Mutating a nanobody against a STAS-like domain

The surface this binder covers is a stretch of helices beside a few strands, on a STAS-like domain-containing protein from Burkholderiaceae. It mixes greasy side chains with charged ones, and the binder is a nanobody of 119 residues.

Target sequence: MKRLVFAPEYTDLASRRLAADLRVDVAKALVDGHFVSIDLRRVESVSESYADELFGILAIGLGLEEFVKRVAILHANGHVLRVIAQALKDRLEEGDAVAARSQIQSLVAAKHASNRRLAHC

Starting nanobody: QVQLQESGGGLVQAGGSLRLSCAASGTTSGFTYDGWYRQAPGKQREWVAGILFGDVTFYADFVKGRFTISRDNAKNTVFLQMNSLKPEDTAVYYCNRYDLSSDDTNGPWGKGTQVTVSS

Predicted starting complex, target first:
């Protein structure tokens, strides 16, 4: 078991594309059984989209408990932490809402026995 | 060095309520994830609820709005308000803290507090 460190060098993290690139590297490390530290000491701000792409998507993929167990977030300032927390909440609640909506759609379809497509599946 | 101590368990009838407390001793940290877990005899420990920095909360599906997790930073204490208790909620309840500002995010488990719900 290793701990791999990723340290973005920009002070303002706003590019969803760059977030996705970093997430791919972090995800590979996690799949290989490693622990990850993301060192945000140089970071003064993070956009909501960046935080969602890097942290939100990781958290929904791992589950929140596994995420907090294996991913450390080092040296972030309070503003950055708040943005990350909100991104985690938004993504995890979106996942729950999708699951609930799909269950309701299945029940409605079965009850009416009609030729209705599921909304987006 | 952080130590966690659970309290507030006891015997209660189905439909009743209990409030569990998880008191943390040591330096207060605002960058944590605190979770409540439970373990019934012969079963694996399962996650119940969590509270993340910024007071962002998460719940297991089986609680379905019956439980509320909260935190009092001044007391360095995390609470679990359990309402509408059912016999299947009977278990030893544990709190645990992950400090995301540390390379070793894991914290120690407490001794737990017994919750017994009679029908």
């Amino acid at each position: 078991m290793k701990r791999l460190v990723f340290a973005p060098e920009y002070t303002d993290l706003a590019s969803r594309r760059l977030a996705a690139d970093l997430r791919v590297d972090v995800a590979k490390a996690l799949v290989d059984g490693h622990f990850v530290s993301i060192d945000l000491r140089r970071v003064e701000s993070v956009s909501e989209s960046y935080a969602d792409e890097l942290f939100g998507i990781l958290a929904i993929g791992l589950g929140l408990e596994e995420f907090v167990k294996r991913v450390a977030i080092l040296h972030a300032n309070g503003h950055v932490l708040r943005v990350i927390a909100q991104a985690l909440k938004d993504r995890l609640e979106e996942g729950d809402a999708v699951a609930a909506r799909s269950q309701i759609q299945s029940l409605v379809a079965a009850k009416h026995a009609s030729n209705r497509r599921l909304a987006h599946c | 060095q952080v130590q966690l101590q659970e309290s507030g368990g006891g015997l209660v009838q189905a439909g009743g309520s209990l409030r569990l407390s998880c008191a943390a001793s040591g330096t207060t940290s605002g960058f944590t994830y605190d979770g409540w877990y439970r373990q019934a005899p012969g079963k694996q420990r399962e996650w119940v609820a969590g509270i993340l920095f910024g007071d962002v909360t998460f719940y297991a599906d089986f609680v379905k709005g019956r439980f509320t997790i909260s935190r009092d930073n001044a007391k360095n204490t995390v609470f679990l308000q359990m309402n509408s208790l059912k016999p299947e909620d009977t278990a030893v309840y544990y709190c645990n803290r992950y400090d995301l500002s540390s390379d070793d995010t894991n914290g120690p488990w407490g001794k737990g507090t017994q919750v017994t719900v009679s029908s």

Numbering runs sequentially along each chain and follows no antibody scheme. Every structure and effect described here is computed, not measured, and comes from assessing the interface of a modelled complex. Each mutant is made from, and compared with, the best design so far, called the reference. Mutations are always in the binder.

1. With F58L, predicted binding holds about steady. The binder's Phe58, in CDR2, rests against the target's helical Leu64 and Leu92, and leucine reaches only Leu64. Elsewhere, the binder's Leu52 picks up Leu64, while its Asp103 loses a backbone hydrogen bond to the target's Arg3. A smaller greasy side chain seems adequate here, but the starting design remains the reference.

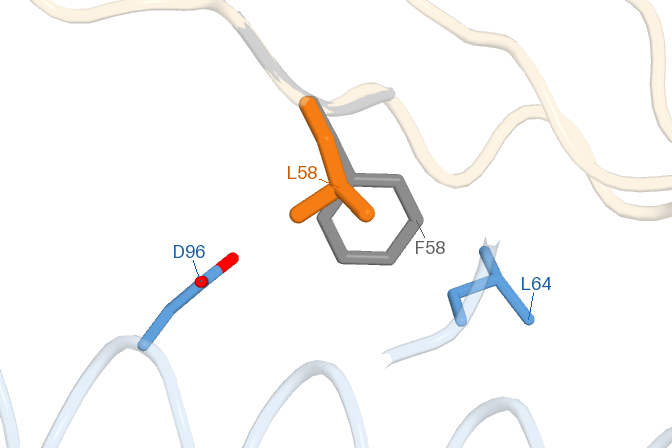
F58L near target Leu64 and Asp96, with the old binder laid onto the new pose; in close-ups the old side chain is gray, the new one orange and target residues blue. Dashes in these pictures mark polar contacts in a single prediction; the text goes by what most predictions agree on, which may be fewer bonds.

2. Introduced into the binder, F31Y/Y33H/S102D gives a modelled affinity that is compromised. In the reference, CDR1 sets Phe31 against the target's Ile73 and Leu81, and Tyr33 against its Leu64 and Val68. Ser102, in CDR3, only grazes the target's Ala72 and Leu74. The mutant cannot be placed reliably, so its contacts are unknown. All three mutations add polarity beside nonpolar surface, a plausible cost that cannot be assigned to any one of them.

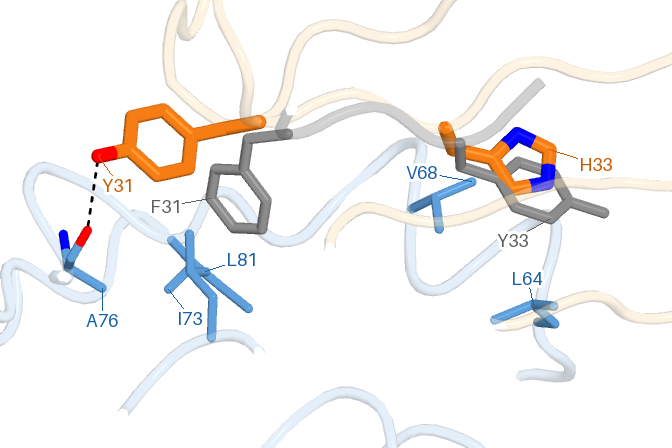
F31Y and Y33H with target Leu64, Val68, Ile73, Ala76 and Leu81.

3. For the F53W/T57V/F58M mutant, computed affinity for the target falls relative to the reference. In CDR2, Phe53 lies on the target's Ala85, whereas tryptophan finds no lasting contact. Position 57 has no stable partner before or after, and Met58 keeps the target's Leu64 but lets go of Leu92. The binder's Phe31 also slips off Ile73. The thinner hydrophobic coverage may add up to the loss.

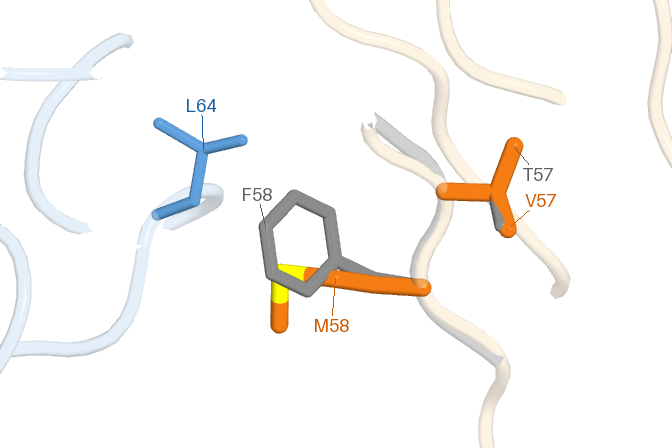
F58M and T57V near target Leu64, with the old binder laid onto the new pose.

4. With F53W/S102T, binding is predicted to stay much the same. This time Trp53 settles against the target's Leu81 as well as Ala85, and hydrogen bonds to the Leu81 backbone. Thr102, like serine, only brushes the target's Ala72 and Leu74. Tryptophan can apparently fit at 53, but its extra contacts bring no clear gain, and neither mutation is kept.

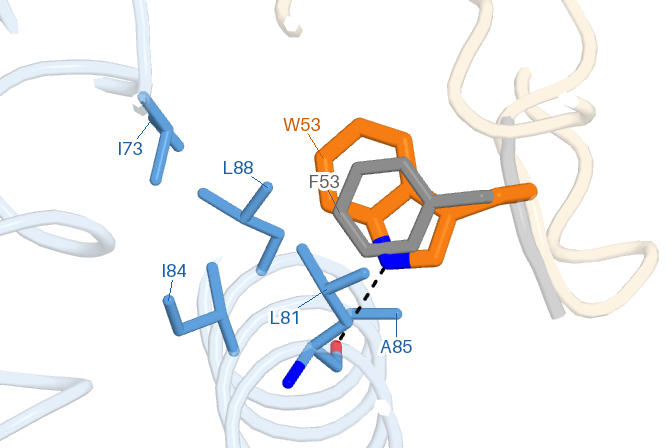
F53W with target Ile73, Leu81, Ile84, Ala85 and Leu88.

5. Introducing F58V/D104Y leaves the expected affinity roughly conserved. Valine, though much smaller than phenylalanine, still meets the target's Leu64 and Leu92. Position 104, in CDR3, makes no persistent contact as either aspartate or tyrosine. Together with the first mutant, this suggests that position 58 does not need an aromatic ring. The reference is unchanged.

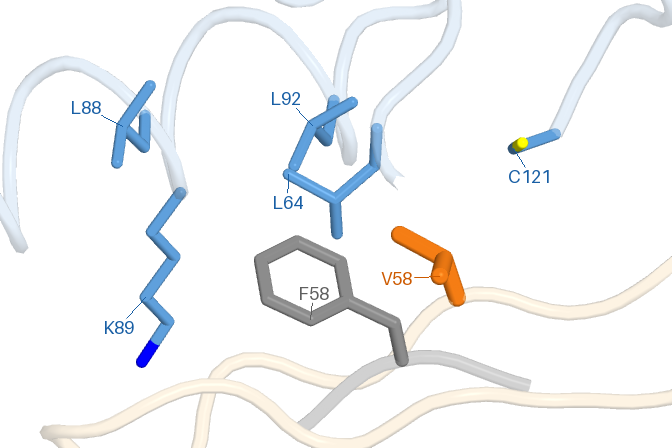
F58V with target Leu64, Leu88, Lys89, Leu92 and Cys121.

6. For the L52H mutant, predicted affinity falls far below the reference. The binder's Leu52, in CDR2, makes only glancing contact with the target's Leu88, yet with histidine the complex has no trustworthy arrangement. So light a contact does not explain so large an effect. A polar ring may be unwelcome beside the hydrophobic helix face, or leucine may help shape its own loop.

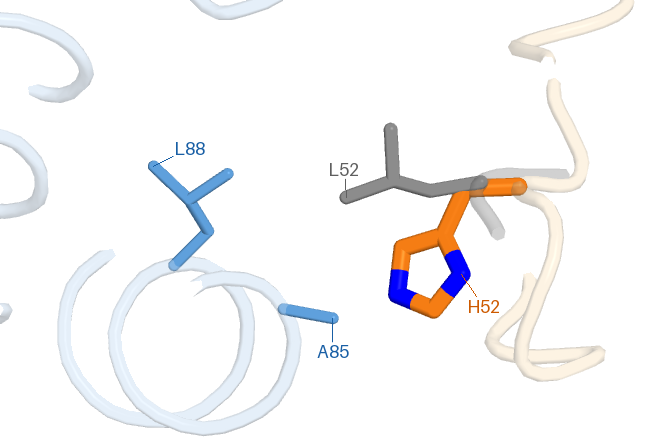
L52H with target Ala85 and Leu88.

7. With Y98E/L100I/D103F, modelled binding weakens sharply. All three positions are in CDR3. In the reference, Tyr98 lies across the target's Val68 and Lys69, Leu100 touches Val68 and forms a backbone-to-backbone hydrogen bond with Ile73, and Asp103 leans on Arg3 with a backbone hydrogen bond. The mutant's placement is too uncertain to read. Swapping a broad ring for a charge beside Val68 looks costly, but the mutations are not separated here.

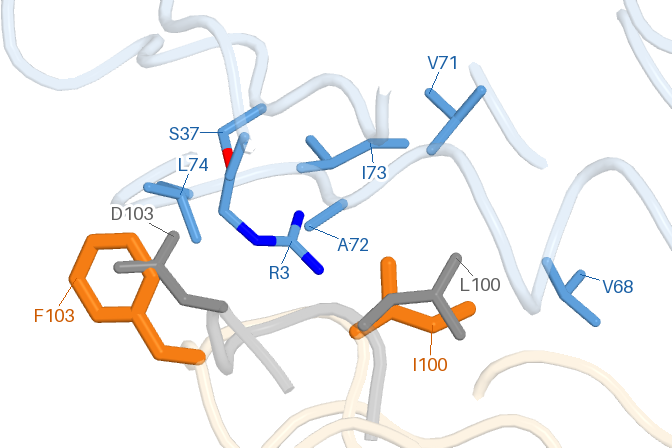
L100I and D103F with target Arg3, Ser37, Val68, Val71, Ala72, Ile73 and Leu74.

8. Introduced together, F31N/F53Q gives a predicted affinity that is badly compromised. The binder's two phenylalanines cover the target's Ile73, Leu81 and Ala85, and with amides in their place no dependable complex emerges. Asparagine and glutamine carry polar groups that these nonpolar side chains cannot satisfy. The patch probably needs greasy cover from at least one of the two positions.

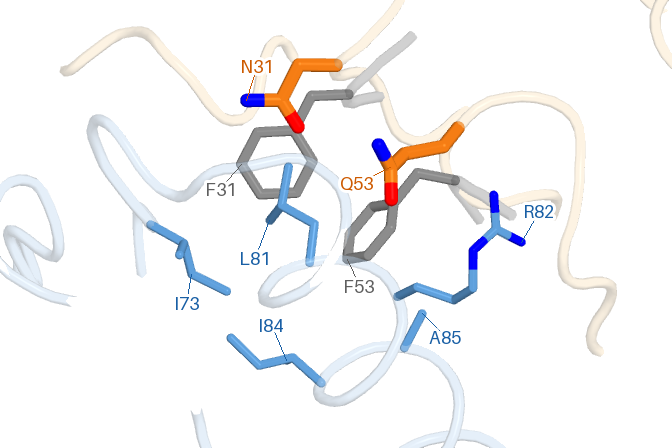
F31N and F53Q with target Ile73, Leu81, Arg82, Ile84 and Ala85.

9. For the Y33V/V56E/L100V mutant, computed affinity drops steeply, and its position on the target is unresolved. In the reference, the binder's Tyr33 and Leu100 both meet the target's Val68, and Val56, in CDR2, rests on Lys89. Shortening both neighbors of Val68 could leave it poorly covered. Glutamate might in principle pair with Lys89, but any such benefit does not rescue the combination.

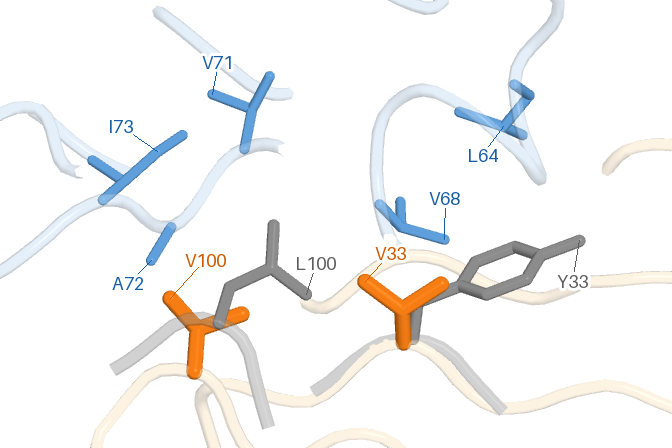
L100V and Y33V with target Leu64, Val68, Val71, Ala72 and Ile73, the mutant laid onto the earlier design's pose.

10. With L100I alone, predicted binding is about level. Isoleucine keeps the contact with the target's Val68 and the backbone bond to Ile73, and now also presses against Ile73. The binder shifts, and its Phe31 loses that same residue, so one contact may be traded for another. The mutation is not kept, but it suggests that the drop in mutant 7 owes more to Y98E, D103F or the combination.

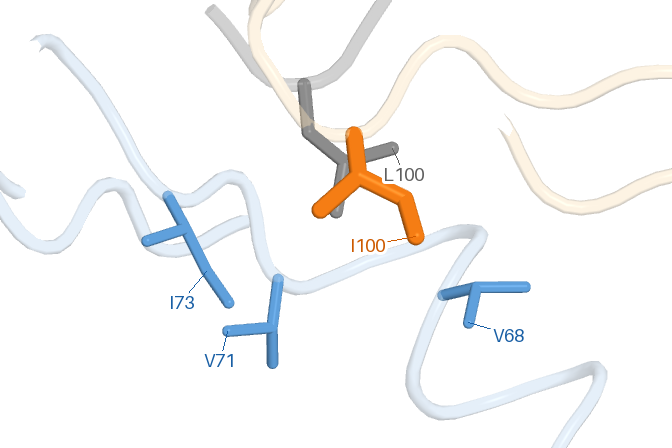
L100I with target Val68, Val71 and Ile73.

11. Introducing F31L/Y98F lowers the modelled affinity. Leu31 still reaches the target's Leu81 but no longer Ile73, while Phe98 keeps tyrosine's contacts with Val68 and Lys69. The visible loss is at 31, although mutant 10 gives up the same contact without harm, perhaps because Ile100 takes it over. A role for the missing hydroxyl at 98 cannot be excluded.

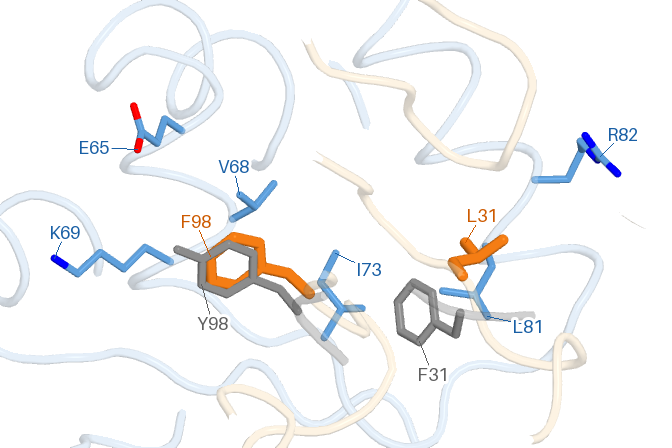
F31L and Y98F with target Glu65, Val68, Lys69, Ile73, Leu81 and Arg82.

12. For the S102Y mutant, predicted affinity rises above the reference. Tyrosine, like serine, only skims the target's Ala72 and Leu74. The binder's Leu52 gains contact with Leu64, but it does so in mutant 1 too, without a net benefit. The contacts therefore leave the improvement unexplained. S102Y is carried forward in the new reference.

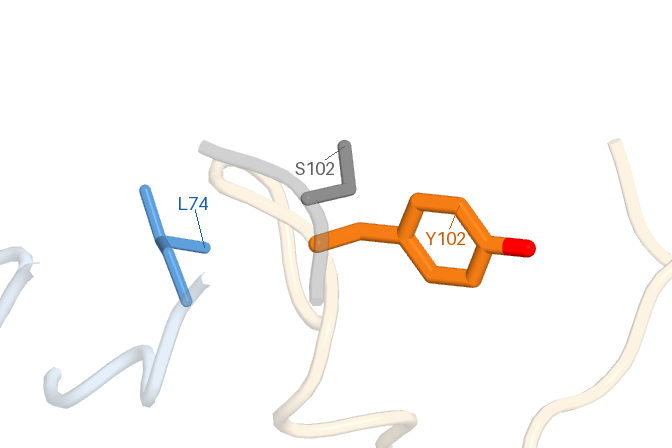
S102Y beside target Leu74.

13. With Y33F/F53L/D103M, computed binding improves. Phe33 retains the target's Leu64 and Val68. Position 53 moves from Ala85 and Leu88 to Leu81, Arg82 and Ala85. In the current reference, Asp103 touches Arg3 and Leu74 and hydrogen bonds to Arg3 and Ser37; methionine trades this for packing against Arg3, Phe35, Arg70, Val71 and Ala72. The whole binder shifts, bringing its framework Trp47 onto Leu64, moving its Leu52 from Leu64 to Ala85, and letting its Asp55 form a salt bridge with Arg82. The gain may come from this reseating, and no single mutation can claim it. All three join the reference.

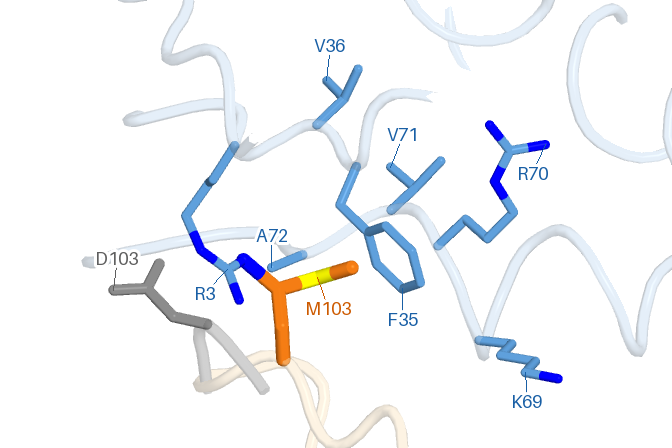
D103M with target Arg3, Phe35, Val36, Lys69, Arg70, Val71 and Ala72.

14. Introduced on its own, Y98M gives an expected affinity that is severely compromised. Tyr98 spans the target's Val68 and Lys69, and with methionine the binder finds no convincing seat. Hydrophobicity alone is evidently not enough. A flat, rigid ring probably covers the valine and the lysine's hydrocarbon stem in a way that a flexible chain cannot. Tyrosine stays.

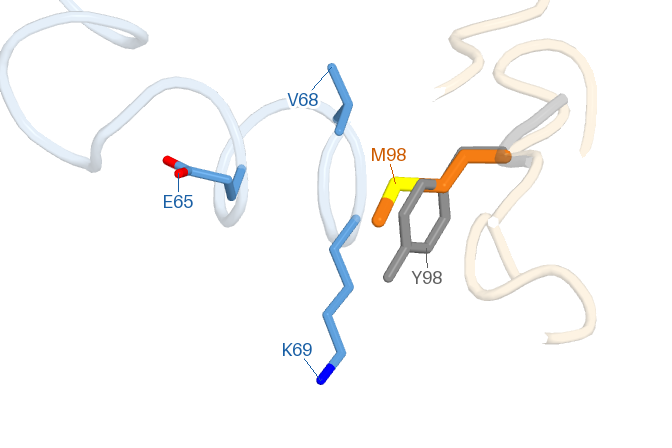
Y98M with target Glu65, Val68 and Lys69, the mutant laid onto the earlier design's pose.

15. For the L53M/S101G mutant, modelled affinity climbs relative to the reference. Leu53 touches the target's Leu81, Arg82 and Ala85, whereas methionine keeps only Leu81, and the binder's Val56 loses Ala85. Position 101, in CDR3, stays at the fringe of the target's Ile73 and Leu74. These sparser contacts do not account for the gain. Glycine might ease the backbone next to Leu100, but that is speculation. Both mutations are carried forward.

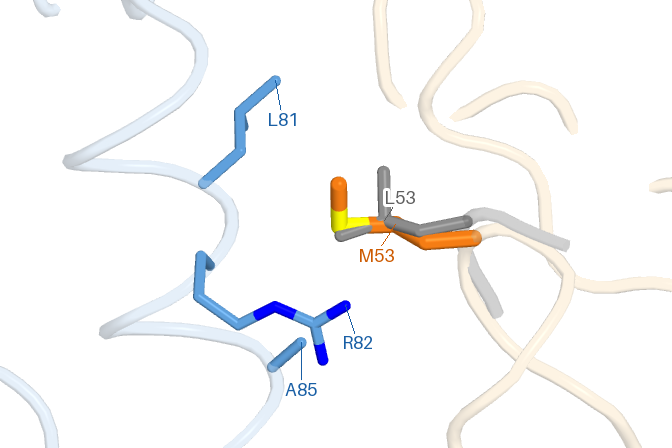
L53M with target Leu81, Arg82 and Ala85.

16. With D55T/Y98W/D104V, predicted binding weakens greatly, and no reliable arrangement remains. In the reference, the binder's Asp55 forms a salt bridge with the target's Arg82, and Asp104, uninvolved at the start, now forms one with Arg3. Neutral replacements can make neither, and tryptophan may be too bulky for tyrosine's place on Val68 and Lys69. Any of these could contribute, and the mutant is set aside.

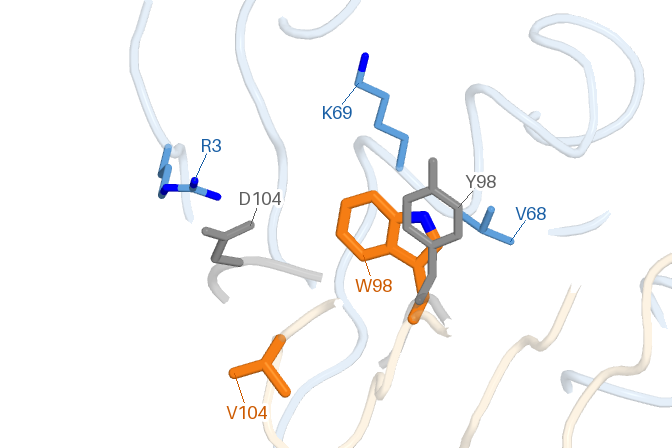
Y98W and D104V with target Arg3, Val68 and Lys69, the mutant laid onto the earlier design's pose.

The best design overall is mutant 15, which differs from the start by Y33F/F53M/S101G/S102Y/D103M. It is predicted to bind far better than the starting nanobody, and its interface is modelled with confidence.

Final nanobody: QVQLQESGGGLVQAGGSLRLSCAASGTTSGFTFDGWYRQAPGKQREWVAGILMGDVTFYADFVKGRFTISRDNAKNTVFLQMNSLKPEDTAVYYCNRYDLGYMDTNGPWGKGTQVTVSS

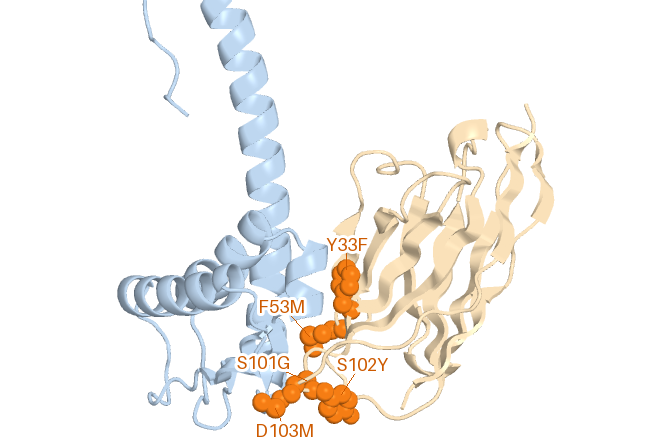
The final complex, with the target pale blue, the binder pale orange and the side chains that differ from the start as orange spheres.

For this target, the predictions favor broad hydrophobic cover of the helices. The binder's Phe33, Trp47 and Phe58 gather around the target's Leu64, while Phe33, Tyr98 and Leu100 surround Val68. Phe31 bridges the target's Ile73 and Leu81, Met53 adds to Leu81, and Leu52 sits on Ala85. Tyrosine at 98 and leucine at 52 have the strongest case, since a lone substitution at either sharply lowers predicted binding. Phenylalanine is the safest choice at 31. There is more freedom at 58 (phenylalanine, leucine or valine), at 100 (leucine or isoleucine) and at 53, where several large hydrophobic residues serve.

Polar contacts complete the favored interface. The binder's Leu100 bonds to the backbone of the target's Ile73, and Thr105 to that of Val68 and Lys69. Beside them, the best design has Gly101, Tyr102 and Met103, although only the tyrosine's benefit is isolated. Aspartates at 55 and 104 pair with the target's Arg82 and Arg3 and look worth keeping in the final pose. The predictions argue against histidine at 52, methionine at 98 and, judging from combined mutations, polar replacements at 31 and 53 or shrinking 33 and 100 together.